# Mutating a minibinder against an HPt domain-containing protein

The target was an HPt domain-containing protein from Thermodesulfobacteriota.

Target sequence: MIKNMSQPLSVEKIKTHLAEQFSLPTDQIEMMLPSFLAALRSHMQNLENALEGNNPVLLGRAGHTIKGAFLNLGLDECAQVANCIEEKGKQGDTSIDYRSLVEELRLRLDPLVRI

Starting binder sequence: SKEDEKAIKEFLEKLKEIKDEVLELIAQDNDEAEQPVNRAKFLYNMLKGIVKRLPKDKVAKTRLKLSKKLYKEVKKEYEKYLKRKAQ

A model of the two together, with the target as the first chain:
Amino acid sequence: MIKNMSQPLSVEKIKTHLAEQFSLPTDQIEMMLPSFLAALRSHMQNLENALEGNNPVLLGRAGHTIKGAFLNLGLDECAQVANCIEEKGKQGDTSIDYRSLVEELRLRLDPLVRI
Amino acid sequence: SKEDEKAIKEFLEKLKEIKDEVLELIAQDNDEAEQPVNRAKFLYNMLKGIVKRLPKDKVAKTRLKLSKKLYKEVKKEYEKYLKRKAQ
Repeated sequence: MIKNMSQPLSVEKIKTHLAEQFSLPTDQIEMMLPSFLAALRSHMQNLENALEGNNPVLLGRAGHTIKGAFLNLGLDECAQVANCIEEKGKQGDTSIDYRSLVEELRLRLDPLVRI
Repeated sequence: SKEDEKAIKEFLEKLKEIKDEVLELIAQDNDEAEQPVNRAKFLYNMLKGIVKRLPKDKVAKTRLKLSKKLYKEVKKEYEKYLKRKAQ
């Protein structure tokens, strides 16, 4: 059992990463951030749709996509969860509790993308 | 604005650096080459977003064309690498 590790994420962590890793100016961060969060919401919806479809391969592909978004936004812990979904899903592994993994991502992201 | 122009120039320079990084990792047969390709795509898309807000800036449009070419080169080299590895 993963011990109380699903902490909600803050916009400030994303902004800091964008400023430092990509040298994105503050005004551009403020202008682009809503679109980055909207993209995360869309990727979460795709991941949840794949989960409900009970197709591990499709779920792995959705995991790959959202992993890339997490890495670009500096959300490394979320990227690790998405990586597990990607690897196990693409292997067709049916023993993994994918619902639990997707729910962990949803809970972490909910304060950022709920709008 | 001056901040937009600076960002576009820096993004273009970062794309050149990423291309070198991808080529080096590919030459080492290093699977981690996907991460810088992913960063290149994100950087290009951000640069494109900035340039879209500058419709009359011809220098910015030229830099966008260069960044698109750089990103496509990075993507092509990575896809060729994956194809060789799968064979």

Nothing was measured in a lab: every structure and outcome was a computed prediction.

## Helices 1 and 2 near target L71, F22 and L24

Following Q35F, the first candidate was predicted to bind far more weakly than the starting design, which remained the template (the best design so far). Binder Q35, on helix 2, had only grazed target L71, and with phenylalanine there the binder could not be placed reliably. The ring may have been too bulky, but so light a contact explained little.

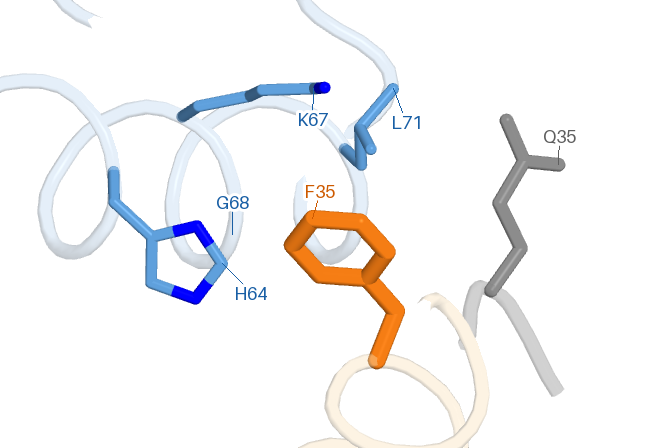
Binder mutation Q35F, with the old side chain in gray, the new one in orange, and target H64, K67, G68 and L71 in blue. Throughout, dashed lines are the polar contacts of just the one model drawn; the text counts only contacts that most of the models share.

Predicted binding under K14W and M46Y was severely impaired. In the template, binder K14 on helix 1 lay against target F22, while M46 on helix 2 nestled among target F22, L24, M32 and F36. The candidate had no dependable bound structure. Rigid aromatics may not have fitted where flexible chains had, though neither mutation could be blamed alone.

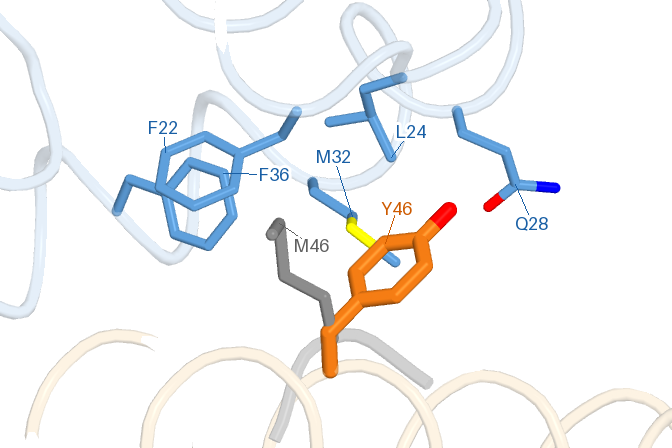
Binder M46Y, overlaid on the template's pose, with target F22, L24, Q28, M32 and F36.

Once E10L was in the sequence, expected affinity was much lower. Binder E10, on helix 1, had merely brushed target S23, yet replacing its carboxylate with a hydrophobic group left the binding mode uncertain. The contacts did not account for so large a loss.

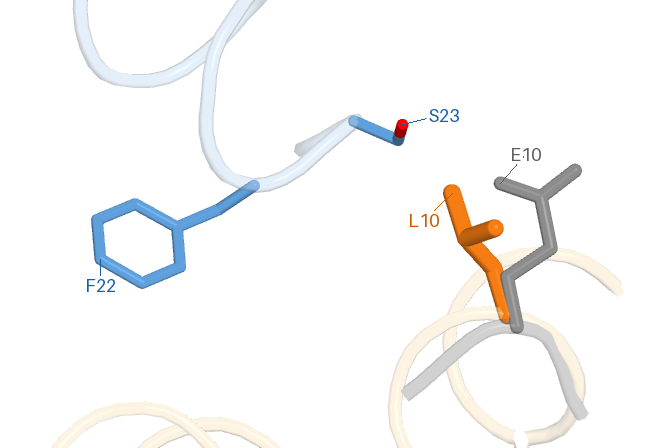
Binder E10L, overlaid on the template's pose, with target F22 and S23.

The pair R39K and M46I, both on helix 2, was computed to be unfavorable for binding. Binder R39 had skimmed target Q21, F22 and N72, and K39 settled against F22. Binder I46 kept methionine's contacts with target M32 and F36 but lost F22 and L24, and binder K14 also left F22. The shorter reach of a branched side chain at 46 was a plausible cause, although R39K could have contributed.

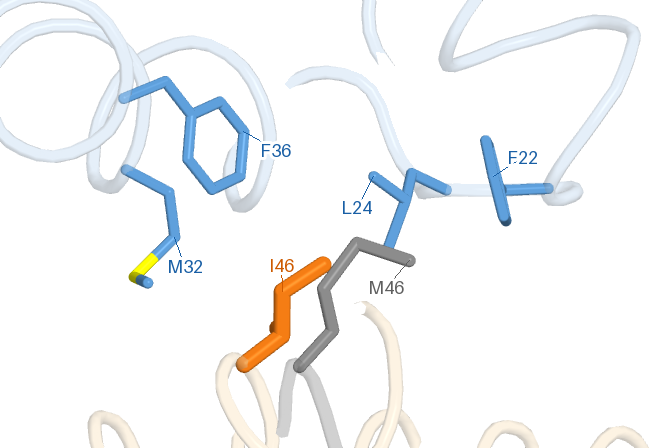
Binder M46I with target F22, L24, M32 and F36.

What F11L and E17I did together was boost predicted binding, and this candidate became the template. Both lay on helix 1. Binder L11 rested on target L24, as F11 had, and position 17 made no lasting contact with the target before or after. The contacts therefore did not explain the gain, and neither mutation could take the credit alone.

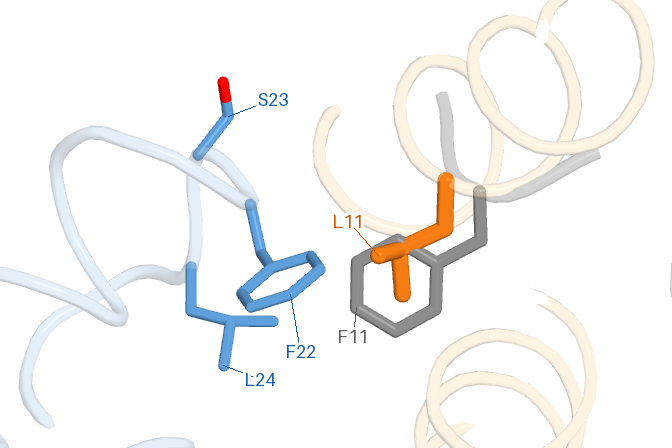
Binder F11L with target F22, S23 and L24.

## Helix 2 along target H64, G68 and Q28

When the binder underwent E34Q and F42Y, its complex was predicted to form far less readily. Binder E34 had hydrogen-bonded to target H64, and binder F42 had sat among target L18, F22, F36 and N72. No trustworthy arrangement emerged for the candidate. Removing the charge may have weakened the bond to histidine, or the tyrosine hydroxyl may have been costly to bury in a mostly nonpolar pocket.

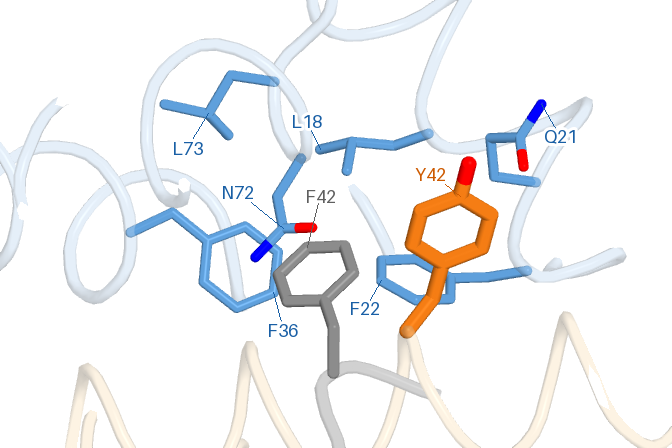
Binder F42Y with target L18, Q21, F22, F36, N72 and L73.

Following N38S and R53K, the binder was expected to hold the target much more weakly. Binder N38 had hydrogen-bonded to the backbone of target G68, whereas S38 bonded to target N72. Binder K53 stayed against target M31 but lacked arginine's hydrogen bond to target Q28. Elsewhere, binder E34 gained packing against target H64, and binder I50 lost target M32. Both replacements were shorter and perhaps could not reach the original polar partners.

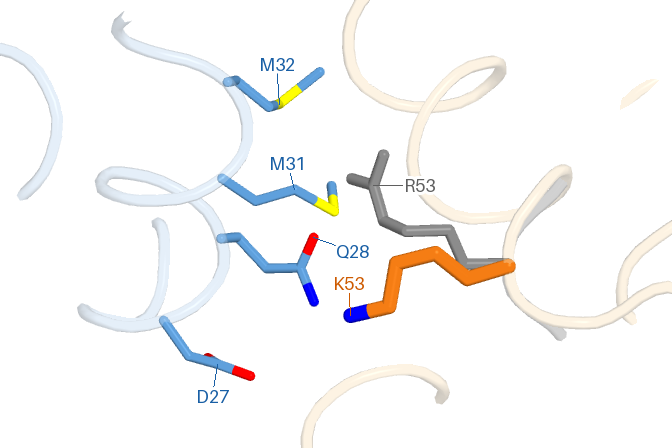
Binder R53K with target D27, Q28, M31 and M32.

Modelled binding under E10A and R53K was greatly impaired. In this template binder E10 hydrogen-bonded to target S23, which alanine scarcely reached. Binder K53 again kept target M31 and lost the bond to Q28. Its presence in both of these poor candidates suggested that lysine was a weak substitute for arginine's longer, forked side chain, but R53K was not tested alone.

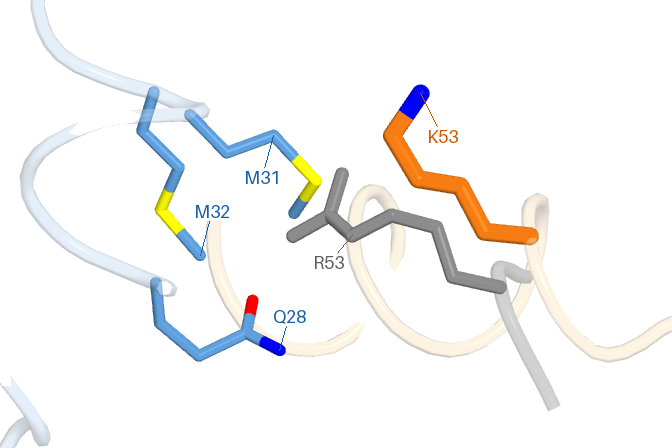
Binder R53K with target Q28, M31 and M32.

Once N38S alone was in the sequence, predicted affinity was lower. Serine gave up the hydrogen bond to the backbone of target G68 and only brushed G68 and N72, while binder E34 gained packing against target H64. Glycine leaves its backbone accessible, and the asparagine amide apparently had the length to use it. The loss was smaller than with N38S and R53K together, implying that R53K had added harm in that pair.

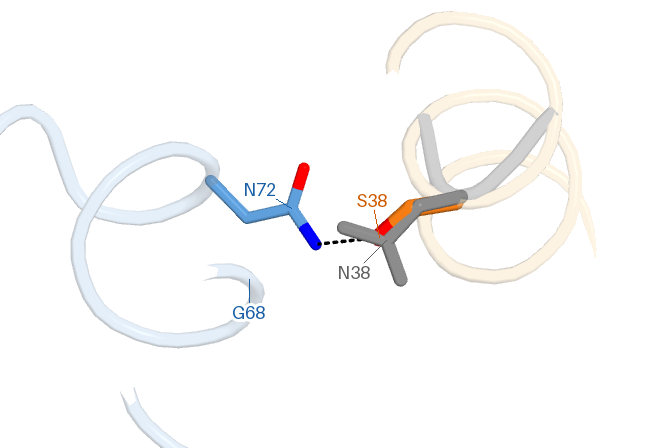
Binder N38S with target G68 and N72.

## The middle and ends of helix 2

M46V was predicted to be highly unfavorable for binding. In this template binder M46 touched target F22, M32 and F36; valine kept F36 and picked up L24 but lost the others. Binder Q35 also lost its packing against target L71. Binder E3 and D4 no longer sat near the like-charged target D27, but any relief did not compensate. As with isoleucine, a short, branched side chain seemed unable to span this hydrophobic patch to target F22.

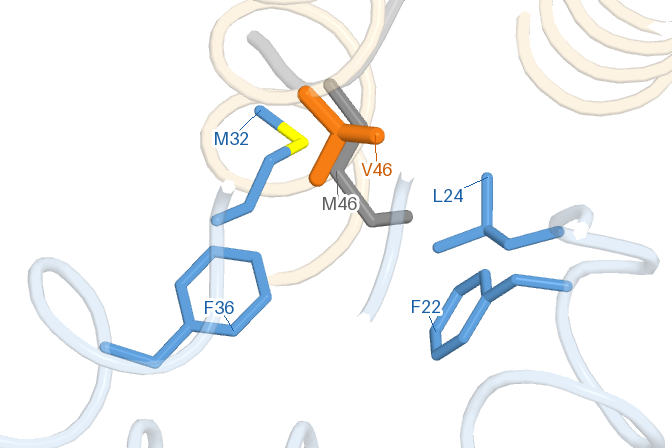
Binder M46V with target F22, L24, M32 and F36.

The effect of E34F and R53F was to reduce computed binding sharply. Binder E34 had hydrogen-bonded to target H64, while binder R53 had bonded to target Q28 and leaned on M31. Phenylalanine side chains could supply neither bond, and the candidate's position on the target was unresolved. At least one of these sites probably needed a polar or more flexible residue.

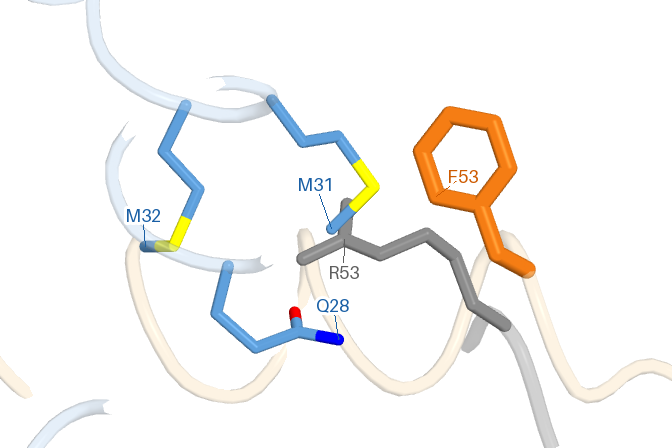
Binder R53F with target Q28, M31 and M32.

When the binder underwent E10K and N38D, the complex was expected to form much less readily. Binder E10 had hydrogen-bonded to target S23 and binder N38 to the backbone of target G68, but the candidate could not be positioned with confidence. Aspartate has nearly the shape of asparagine but carries a charge and lacks the amide hydrogen-bond donor, which may have spoiled the backbone contact. This pair alone could not separate that from the charge reversal at position 10.

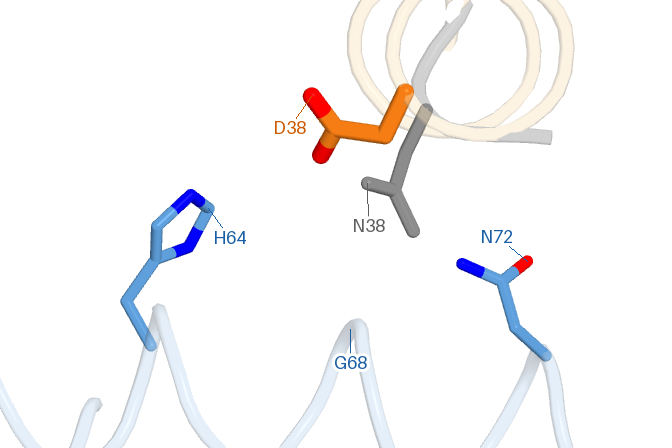
Binder N38D with target H64, G68 and N72.

## Side chains facing target E20 to M32

Following L43V, the binder was predicted to bind more strongly, and the candidate became the template, now carrying F11L, E17I and L43V. Binder V43, on helix 2, lay against target F22 just as leucine had, and binder K14 gained a hydrogen bond to the backbone of target Q21. The smaller side chain may have let this stretch of the target settle closer to helix 1.

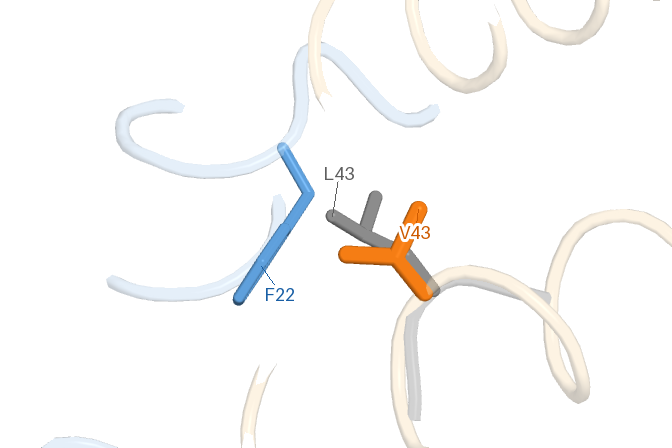
Binder L43V with target F22.

Predicted binding under I50V was impaired. Binder I50, on helix 2, had pressed against target Q28 and M32, whereas valine reached only Q28. Binder E3 also lost contact with target P25. Isoleucine's extra carbon probably supplied useful hydrophobic contact with the target methionine.

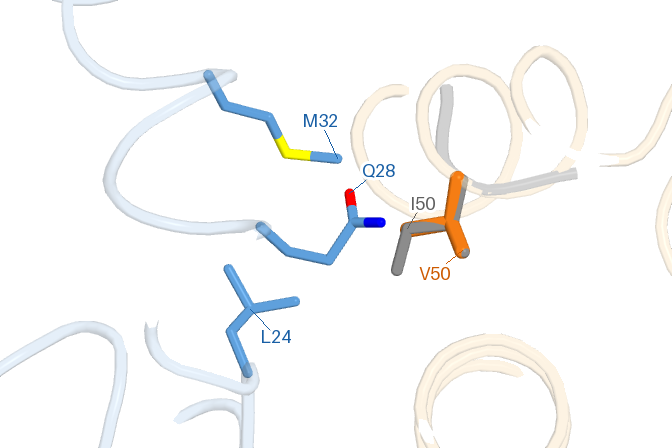
Binder I50V with target L24, Q28 and M32.

Once L11F was in the sequence, restoring the starting residue, computed affinity was much higher, and this candidate became the template. Binder L11 had touched only target L24, but the ring reached both F22 and L24. Binder K14 gained a hydrogen bond to the backbone of target E20 and packing against Q21 and S23. Meanwhile, binder E3 and A7 left target P25, and binder D4 lost its bond to target Q28.

A closer fit around target F22 apparently outweighed those losses near the binder's N-terminus. The result also hinted that the earlier gain had come from E17I rather than F11L, although L43V had since changed the surroundings.

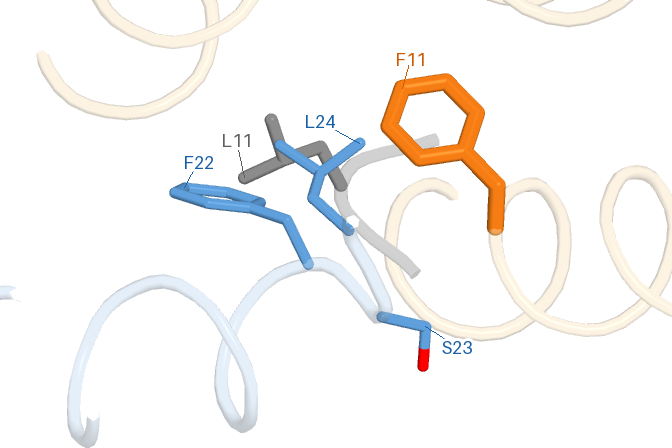
Binder L11F, with the previous binder overlaid on the new pose, beside target F22, S23 and L24.

E10K was roughly neutral for predicted binding and was not carried forward. Glutamate and lysine at binder position 10 both made only glancing contact with target S23, so the sign of the charge seemed to matter little. This pointed toward N38D as the harmful half of the earlier pair, with the caveat that the templates differed.

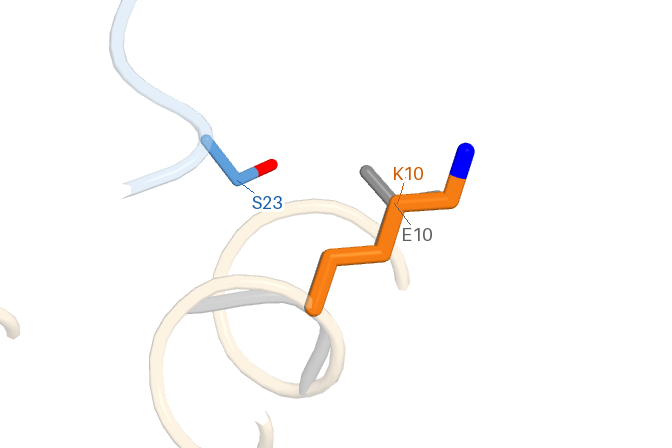
Binder E10K with target S23.

## The interface as a whole

The best design differed from the start only by E17I and L43V. It was predicted to bind far better than the starting binder, and its interface was modelled with confidence.

Final binder sequence: SKEDEKAIKEFLEKLKIIKDEVLELIAQDNDEAEQPVNRAKFVYNMLKGIVKRLPKDKVAKTRLKLSKKLYKEVKKEYEKYLKRKAQ

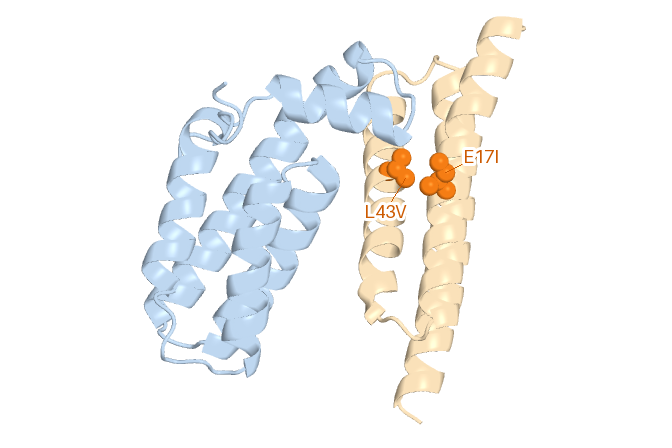
The whole final complex, with the target in pale blue, the binder in pale orange, and the side chains from E17I and L43V as orange spheres.

The predictions favored a close hydrophobic fit around target F22, L24, M32 and F36. On the binder, that meant phenylalanine at 11 and 42, long and flexible methionine at 46, compact valine at 43, and isoleucine at 50. Single mutations supported the choices at 11, 43, 46 and 50, while F42 rested on its contacts and a paired mutation. Binder R39 added packing against target Q21 and F22, and binder L47 and R63 against target L24.

Around this core, the predictions favored polar side chains with enough reach: binder K14 to the backbone of target E20, and binder E34 to target H64. Asparagine at 38 and arginine at 53 also appeared worth keeping, although their earlier hydrogen bonds were absent from the final interface. There, binder R53 lay against target M31 and M32, and binder D57 bonded to target Q28.

The changes to avoid, by these predictions, were shortening binder positions 38, 46 or 50, placing phenylalanine at 35, and placing leucine at 10, where either glutamate or lysine was tolerated. New aromatics at 14, 34, 46 and 53 and tyrosine at 42 were also disfavored, though only as members of pairs.